Antibody variants at a basic site on a putative pre-16S rRNA nuclease

An arginine ringed by acidic and aromatic antibody side chains lay at the centre of the site on the target, a putative pre-16S rRNA nuclease from Pseudomonadota. It projected from a strongly basic helix, flanked by a loop and a nearby strand. All structures and binding effects described here were computed, not measured, and may be mistaken.

Target sequence: MTQTLLAFDYGTRKIGVAAGQDDTGSAQGVATIPTPSAVAQWDKIDALIDEWQPDTLVIGLALNGAREETTLSRLARQFGKQLHTRFGRDVRYIDETLTSDAADTLIRESQPAGKRITRRRQKARDQIAAELILQTYLHEQSDT

Starting antibody Fv: VH: QITLKESGPTLVKPTQTLTLTCTFSGFSLTTDNLEVSWIRQPPGKALEWLASIDSDDEEDYNPSLKSRLTVTKDTSKNQVVLTMTNMDPVDTATYYCARGTLYAYDYWGQGTLVTVSS VL: DIQMTQSPSSLSTSVGDRVTITCRASQDVITALAWYQQKPGKAPKLLIYDATNLHSGVASRFSGSGSGTDFTFTISSLQPEDVATYFCQQDLYVPETFGQGTKLEIK

Predicted structure:
């Protein structure tokens, strides 16, 4: 039975989202959700859930080098609880240190002074992180 | 079938304001991860990006031309409109609208030649 | 602004030959580079996105490589329909910028 999944790269300024299916192992970036006020953006999350009808929601955890919780990973878990409460869907977590070495993290939290990244590339980078989270989750699941 | 088409005047006088309309079909600018951009090509010269407007209503402009450009959209009509003020003969070019995905412009209009001359 | 410099500016070669066109960015653009084909009187057509990815429906004889500042576009075996001008474009930084083009002709 094919399951549809959404994966979330939670951040304090934005959330990257990817969609995929377990039978193809595919993951594709589908949205970037601004989070200057997390409450204000739930209408966009609602629309993604309606569009994709996911069976499982996957959230990346930004653990530290010793694989311990960080401030950001605790906020991501809080976000996961909000997703579960709102949608009743299965919520799973993936340690982001397990993602394949995508050596090319194009955009970091701080950007070079005086240079502006195009909106398309900012969206792409936000969504690539969510794609890697989903790919890692699907890779760790065994086919039955 | 995805198409884009530019329309508007082909001849303007120096100092006039140019208004071009991009009408597209086969996609909606309400779909995530899409944008429409205006790009021009002076005769025999490189393409120059002018402005973009995306599915989130975010606009962006070439900084060298920002004071002269305005881009708007009407999603109910599948139209994007470019306005460029204070036209000069150096602005003579073919003007294209193009659909942008996250990584590239995958569909372009045929272009419209705009000549700026007395 | 990031300057995109193409080499050569024009090229004349034979059907079946391998064609190589280079594009140099004045600053690191990682892989945010696309290649377009433009025939006379026509709009550009996307060939390669994100430096190496072949756009859907594009012939497999076209390829792209490189990262950072140095990028290469290759036609493995030139066909008569490949006569055109080819442009690179960076889209990492605002403003997006295009190379001046390489005009490809058949002898």
């Amino acid at each position: 039975m094919t399951q549809t999944l959404l994966a979330f790269d939670y951040g304090t300024r934005k959330i990257g989202v990817a969609a995929g299916q377990d039978d193809t192992g595919s993951a594709q970036g589908v949205a970037t959700i601004p989070t200057p006020s997390a409450v204000a953006q739930w209408d966009k999350i609602d629309a993604l859930i309606d569009e994709w009808q996911p069976d499982t929601l996957v959230i990346g955890l930004a653990l530290n080098g010793a694989r311990e919780e960080t401030t950001l990973s605790r906020l991501a878990r809080q976000f996961g609880k909000q997703l579960h409460t709102r949608f009743g869907r299965d919520v799973r977590y993936i340690d982001e240190t397990l993602t394949s070495d995508a050596a090319d993290t194009l955009i970091r939290e701080s950007q070079p002074a005086g240079k502006r990244i195009t909106r398309r590339r900012q969206k792409a980078r936000d969504q690539i992180a969510a794609e890697l989270i989903l790919q890692t989750y699907l890779h760790e699941q065994s086919d039955t | 079938q995805i198409t884009l088409k530019e329309s508007g005047p082909t001849l303007v006088k120096p100092t006039q304001t140019l208004t071009l309309t991009c009408t597209f079909s086969g996609f909606s600018l309400t779909t995530d991860n899409l944008e429409v951009s205006w790009i021009r090509q002076p005769p025999g010269k490189a393409l120059e990006w002018l402005a973009s407007i995306d599915s989130d209503d975010e606009e962006d402009y070439n900084p060298s031309l920002k004071s002269r450009l305005t881009v708007t959209k009407d999603t109910s009509k599948n139209q994007v409109v470019l306005t460029m003020t204070n036209m000069d003969p150096v602005d003579t070019a073919t003007y294209y609208c193009a659909r942008g995905t996250l990584y590239a412009y995958d569909y372009w209009g045929q272009g419209t030649l705009v000549t700026v001359s007395s | 602004d990031i300057q995109m410099t193409q080499s050569p500016s024009s090229l004349s070669t034979s059907v079946g030959d391998r064609v190589t066109i280079t594009c140099r960015a004045s600053q690191d653009v990682i892989t945010a580079l696309a290649w377009y084909q433009q025939k006379p009187g026509k709009a550009p057509k996307l060939l390669i996105y994100d430096a190496t990815n072949l756009h859907s429906g594009v012939a497999s004889r076209f390829s792209g490589s490189g990262s950072g500042t140095d990028f290469t576009f290759t036609i493995s075996s030139l066909q008569p329909e490949d006569v055109a001008t080819y442009f690179c474009q960076q889209d990492l930084y605002v403003p997006e910028t295009f190379g001046q083009g390489t005009k490809l002709e058949i002898k």

Antibody residues are labelled HC (heavy chain) or LC (light chain), and unlabelled residues, such as the central Arg120, belong to the target. Numbering is sequential along each chain and follows no antibody scheme. Each candidate was made from and compared with the incumbent, the best design up to that point.

The first candidate changed HC leucine 102 to phenylalanine in CDR-H3, where the leucine rested against Lys123 and Ala124 of the helix. This yielded a binder predicted to grip the target less firmly, and it was set aside. The ring kept those contacts and reached Gln127, but HC Tyr103 lost Ala124, suggesting that the extra bulk disturbed its neighbour.

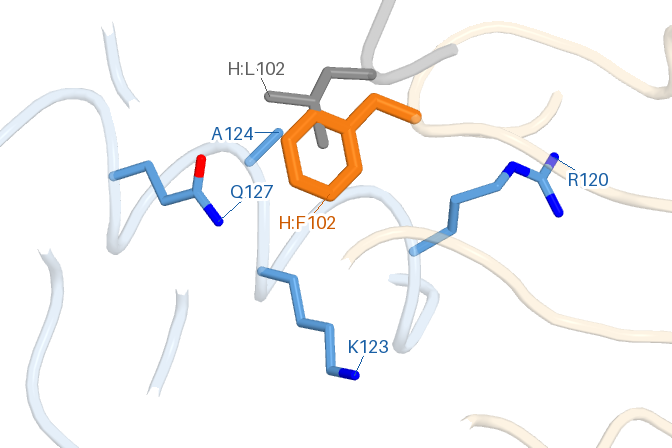
HC leucine 102 (gray) to phenylalanine (orange), with target Arg120, Lys123, Ala124 and Gln127 in blue. The close-ups each come from a single predicted structure, whose polar contacts are dashed; some don't hold up in repeat predictions, and the text doesn't count them.

Mutating LC leucine 33 to phenylalanine altered a CDR-L1 residue that only grazed Arg121. Predicted binding held steady, and the incumbent stayed. The phenylalanine was equally peripheral, and new contacts from HC Tyr103 to Arg121 and LC Ile30 to Arg108 brought no evident benefit.

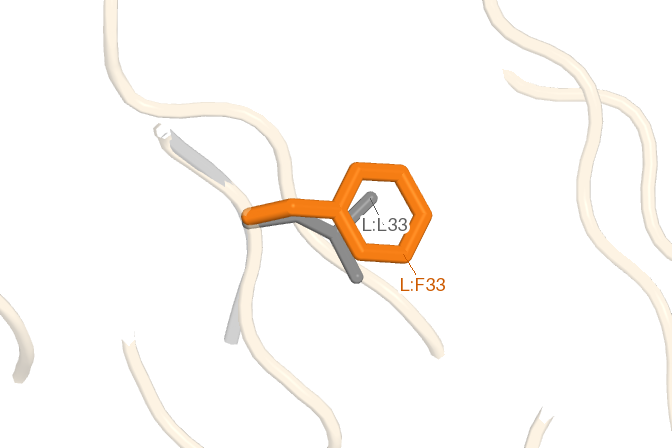
LC leucine 33 to phenylalanine, with no target residue near enough to draw.

In CDR-H1, HC aspartate 32 to phenylalanine replaced a side chain that scarcely reached Val30 and Ala31 on the strand. Computed affinity increased, and this candidate became the incumbent. The ring settled against Ala31, Lys44 and Leu48, probably covering nonpolar surface that a carboxylate suited poorly. Elsewhere, HC Asn33 gained a hydrogen bond to the Val30 backbone, HC Asp56 met Pro34, and LC Tyr93 met Ser110.

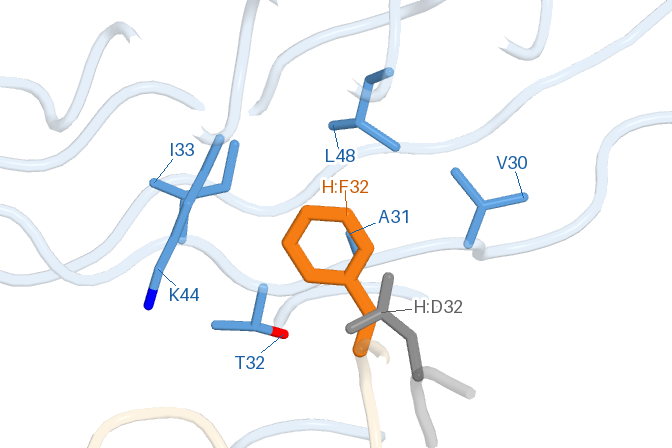
HC aspartate 32 to phenylalanine, near Val30, Ala31, Lys44 and Leu48.

LC aspartate 91 to glutamate lengthened a CDR-L3 residue that lay against Arg120 and Arg121 and formed salt bridges with them. The mutation seemed inconsequential for modelled binding and was not kept. Glutamate lost the close packing but preserved the salt bridges and a backbone hydrogen bond with Thr118, so charge may have mattered more than exact fit.

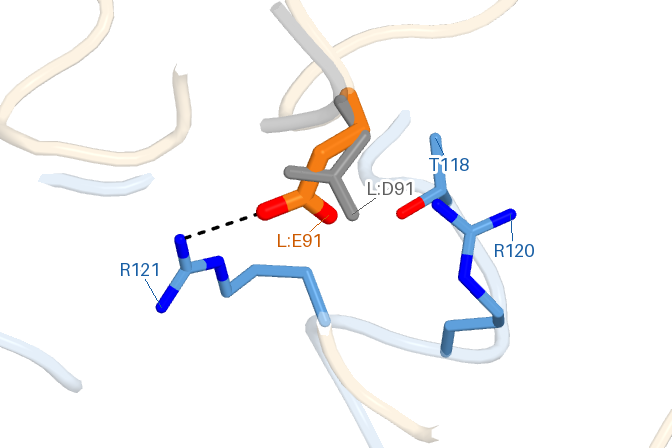
LC aspartate 91 to glutamate, with Thr118, Arg120 and Arg121.

LC leucine 33 to glutamine put a polar group at the position bordering Arg121. In the prediction, the binder appeared to bind just as tightly, and leucine was retained. Glutamine also made little contact, while HC Asp60 gained a salt bridge with Arg119 and LC Tyr93 lost Ser110.

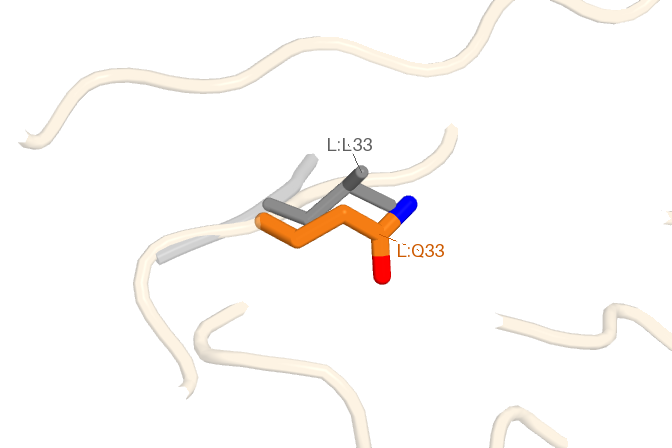
LC leucine 33 to glutamine, with no target residue in drawing range.

In CDR-H2, HC aspartate 56 to asparagine neutralized a residue that touched Pro34 and paired with Lys44 and Lys123. The resulting binder was predicted to grip more firmly and became the incumbent. Asparagine kept Pro34 and exchanged the salt bridges for a hydrogen bond to the Thr32 backbone, while Arg119 switched its salt bridge from HC Glu58 to HC Asp60. An amide can donate a hydrogen bond where a carboxylate cannot, which may explain the gain.

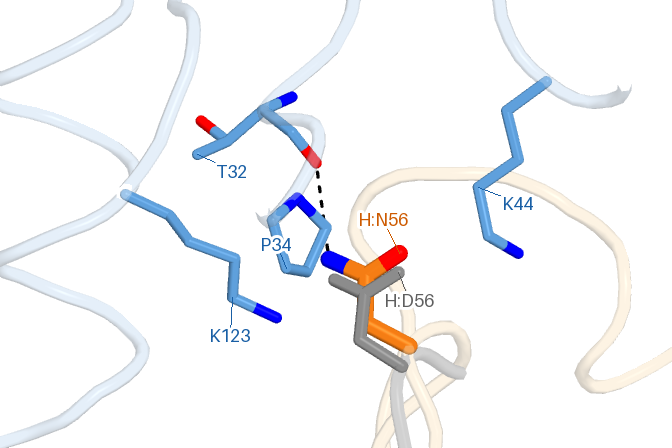
HC aspartate 56 to asparagine, with Thr32, Pro34, Lys44 and Lys123.

HC leucine 102 to histidine replaced the aliphatic side chain lying on Lys123 and Ala124. With this mutation, predicted binding weakened sharply, and the incumbent stood. Histidine kept Ala124 and made a backbone hydrogen bond with Arg120, but lost Lys123. Taken with the phenylalanine result, this suggested that the helix face suited leucine better than a flat ring, especially a polar one.

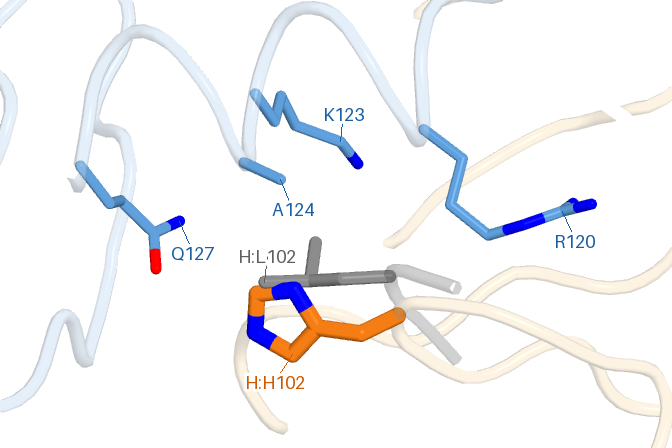
HC leucine 102 to histidine, with Arg120, Lys123, Ala124 and Gln127.

The next candidate combined HC aspartate 54 to asparagine, HC tyrosine 105 to threonine and LC leucine 92 to glycine. The aspartate had paired with Lys123, the tyrosine had packed against and hydrogen-bonded to Arg120, and the leucine had contacted Ile117 and Arg121. As a result of these mutations, computed affinity decreased, and none was kept. The threonine still bonded to Arg120 and the glycine kept the main-chain bond with Thr118, but the old side chains' salt bridge and packing were gone. Those losses plausibly outweighed gains elsewhere, including HC Glu58 pairing with Lys123, although no single mutation could be blamed.

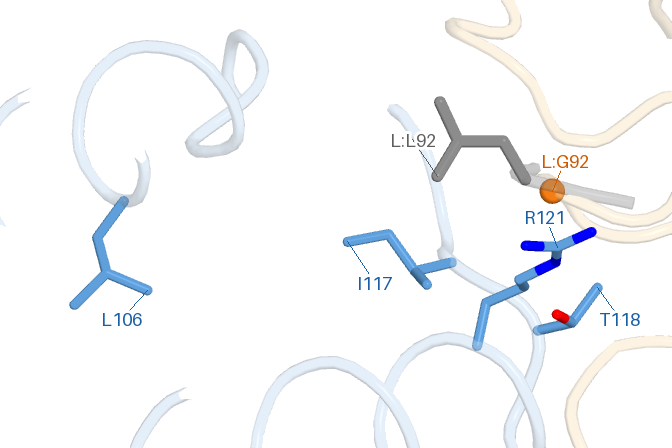
LC leucine 92 to glycine, with Leu106, Ile117, Thr118 and Arg121.

Another combination comprised HC glutamate 35 to tryptophan, HC asparagine 56 to glutamine and LC glutamine 27 to tryptophan. The original residues had, respectively, paired with Arg120, engaged Thr32 and Pro34, and brushed Lys115. The set seemed strongly unfavorable to modelled binding and was dropped. HC Trp35 lay against Arg120 and Lys123, HC Gln56 moved to Lys44, and LC Trp27 covered Pro112 and Lys115. Crowding at Arg120, which lost its hydrogen bond with HC Tyr105, or loss of the Thr32 bond could have contributed, but the effects were not separated.

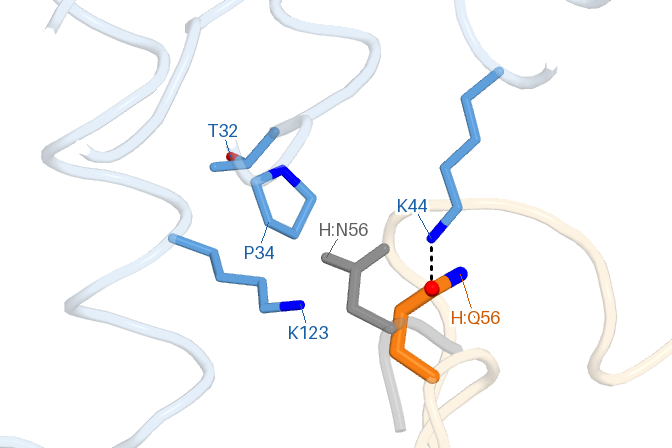
HC asparagine 56 to glutamine, with Thr32, Pro34, Lys44 and Lys123.

HC asparagine 33 to methionine removed a CDR-H1 amide that hydrogen-bonded to the Val30 backbone and to Gln127. The binder was predicted to bind far less tightly, so asparagine stayed. Methionine found no stable contact, HC Phe32 lost Leu48, and HC Asn56 lost its bond to Thr32. By bridging strand and helix, the asparagine had probably also held its neighbours in place.

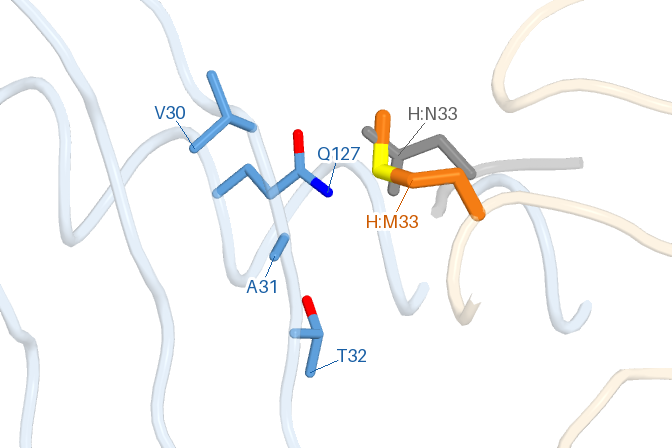
HC asparagine 33 to methionine, with Val30, Ala31, Thr32 and Gln127.

HC tyrosine 105 to phenylalanine took the hydroxyl from a CDR-H3 residue that leaned on Arg120 and hydrogen-bonded to it. This yielded a binder expected to grip just as firmly, leaving the incumbent unchanged. The ring still lay against Arg120, implying that the hydrogen bond added little.

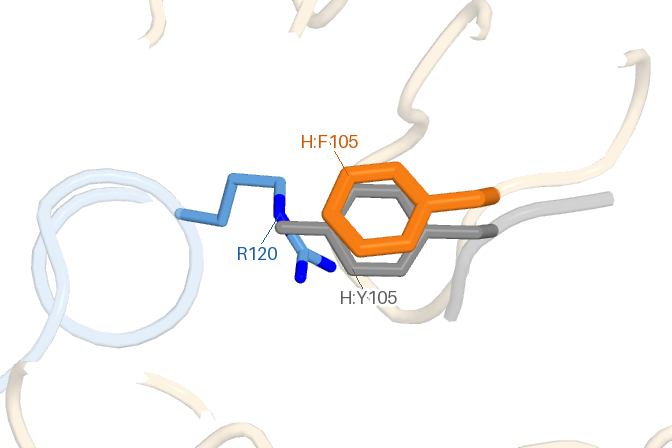
HC tyrosine 105 to phenylalanine, beside Arg120.

HC glutamate 35 to serine, HC serine 55 to aspartate and LC tyrosine 93 to leucine were then made together. The glutamate had formed a salt bridge with Arg120, the serine had hardly reached Lys44, and the tyrosine had rested on Ser110, Lys115 and Ile117. With these mutations, predicted binding improved, and all were carried into a new incumbent. HC Ser35 largely released Arg120, HC Asp55 paired with Lys123 and made a backbone hydrogen bond with Lys44, and LC Leu93 fitted against Pro112, Lys115 and Ile117. HC Asn56 also gained a bond to Lys44. Better engagement of the lysines or the loop may have helped, but the credit belonged to the set.

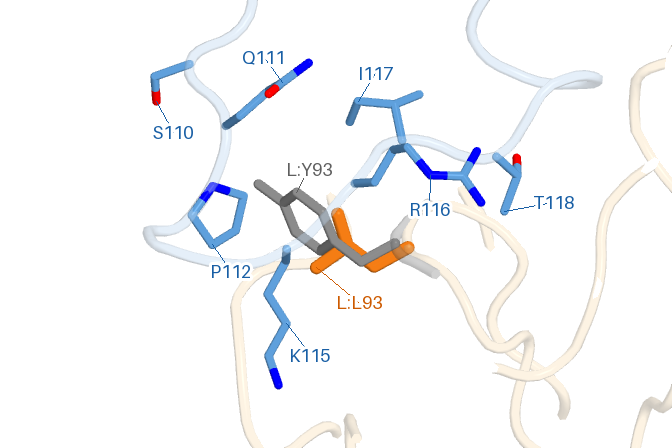
LC tyrosine 93 to leucine, near Ser110, Pro112, Lys115 and Ile117.

HC aspartate 60 to alanine shortened a CDR-H2 residue that paired with Arg116 and touched Arg119. Computed affinity held, and the incumbent remained. Alanine lost the salt bridge and only skimmed Arg119, so this ion pair apparently contributed little.

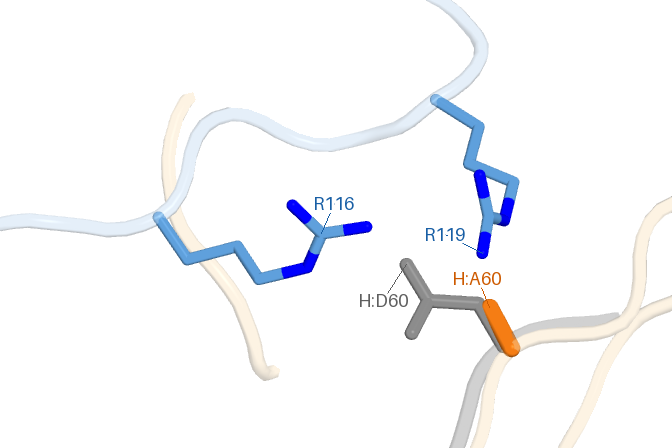
HC aspartate 60 to alanine, with Arg116 and Arg119.

LC leucine 33 to valine placed a smaller side chain at the fringe of Arg121. It seemed to make no difference to predicted binding and was not adopted. Like the other residues tried there, valine hardly met the target, which likely explained the tolerance.

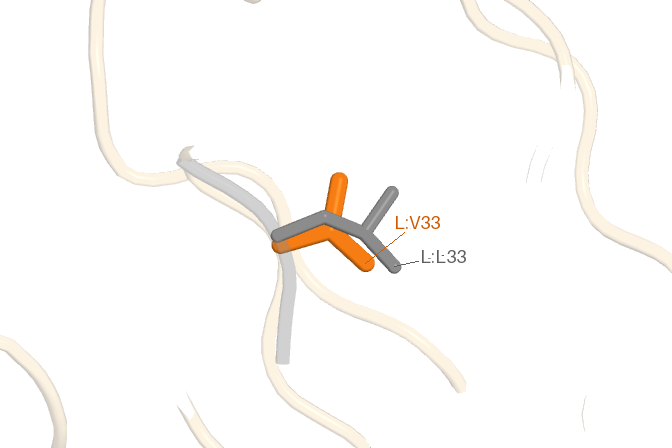
LC leucine 33 to valine, with no target residue close enough to show.

HC tyrosine 105 to tryptophan enlarged the ring lying against Arg120. The modelled binder appeared to bind just as tightly, and tyrosine was kept. Tryptophan covered Arg120 without the hydrogen bond, while LC Asp91 lost its packing against that arginine. Any of the aromatic rings tried seemed adequate here.

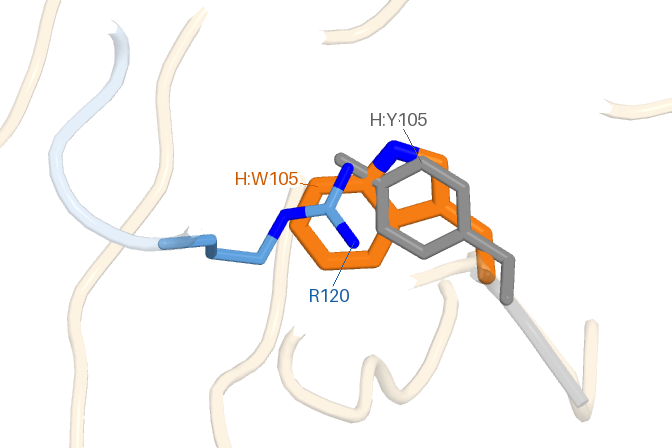
HC tyrosine 105 to tryptophan, beside Arg120.

In CDR-L3, LC glutamate 96 to threonine replaced a residue that touched Thr118 and paired with Arg120. The resulting binder was predicted to grip as firmly as the incumbent and did not replace it. Threonine made no lasting contact, and LC Asp91 and HC Tyr103 lost packing against the helix arginines. The contacts did not explain why these losses were tolerated.

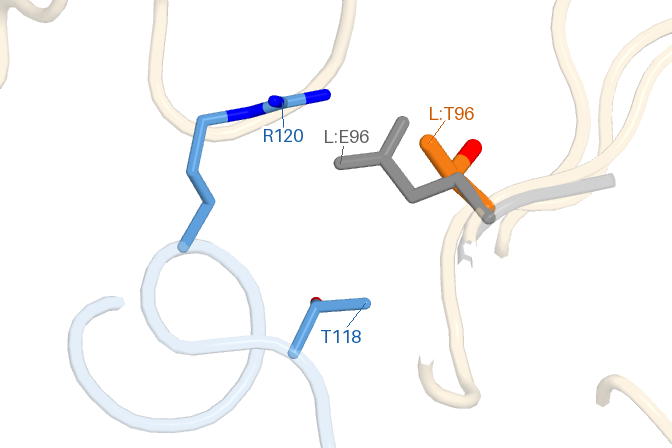
LC glutamate 96 to threonine, with Thr118 and Arg120.

HC tyrosine 103 to asparagine removed a CDR-H3 ring that rested on Arg121 and Ala124. With this mutation, computed binding held steady, and the incumbent stayed. Asparagine only brushed Arg120 and Arg121, suggesting that the ring's packing had been dispensable.

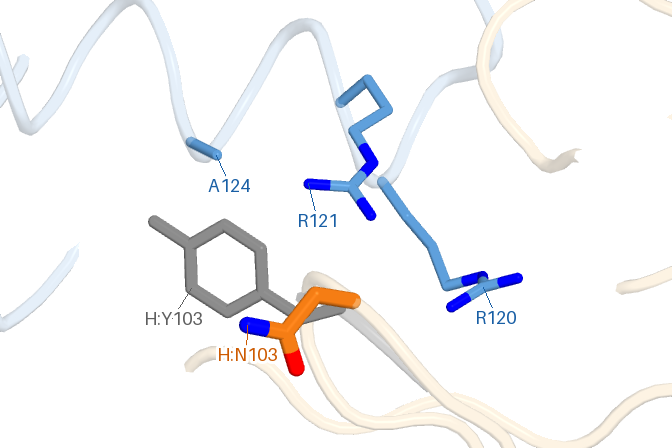
HC tyrosine 103 to asparagine, with Arg120, Arg121 and Ala124.

The best design overall carried HC Phe32, HC Ser35, HC Asp55, HC Asn56 and LC Leu93. It was predicted to bind far better than the starting antibody, with a confidently modelled interface.

Final sequence: VH: QITLKESGPTLVKPTQTLTLTCTFSGFSLTTFNLSVSWIRQPPGKALEWLASIDDNDEEDYNPSLKSRLTVTKDTSKNQVVLTMTNMDPVDTATYYCARGTLYAYDYWGQGTLVTVSS VL: DIQMTQSPSSLSTSVGDRVTITCRASQDVITALAWYQQKPGKAPKLLIYDATNLHSGVASRFSGSGSGTDFTFTISSLQPEDVATYFCQQDLLVPETFGQGTKLEIK

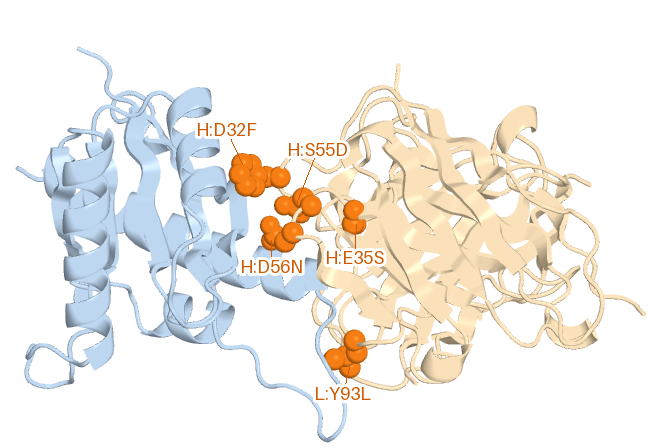
The whole final complex, with the target in pale blue, the binder in pale orange and side chains that differ from the start as orange spheres.

Overall, the predictions favored a binder that engaged the strand as well as the basic helix. Near the strand, they preferred a hydrophobic ring at HC 32 and short amides at HC 33 and HC 56 that could bond to the target backbone. On the helix, they preferred leucine at HC 102, and accepted either acid at LC 91 and any tested aromatic at HC 105 beside Arg120. Serine at HC 35, aspartate at HC 55 and leucine at LC 93 were favored as a group, and support for keeping HC Asp54 and LC Leu92 likewise came only from a combined change. In the final model, LC Leu92 and LC Val94 also held the target loop through main-chain hydrogen bonds.

The predictions argued against rings at HC 102, against losing the amide at HC 33, and against the combination of tryptophans at HC 35 and LC 27 with glutamine at HC 56. They were indifferent to the mutations tried at LC 33, LC 96, HC 60 and HC 103. Despite the target's positive charge, several salt bridges were expendable, and well-placed hydrogen bonds and nonpolar packing appeared to matter more for predicted binding than additional acidity.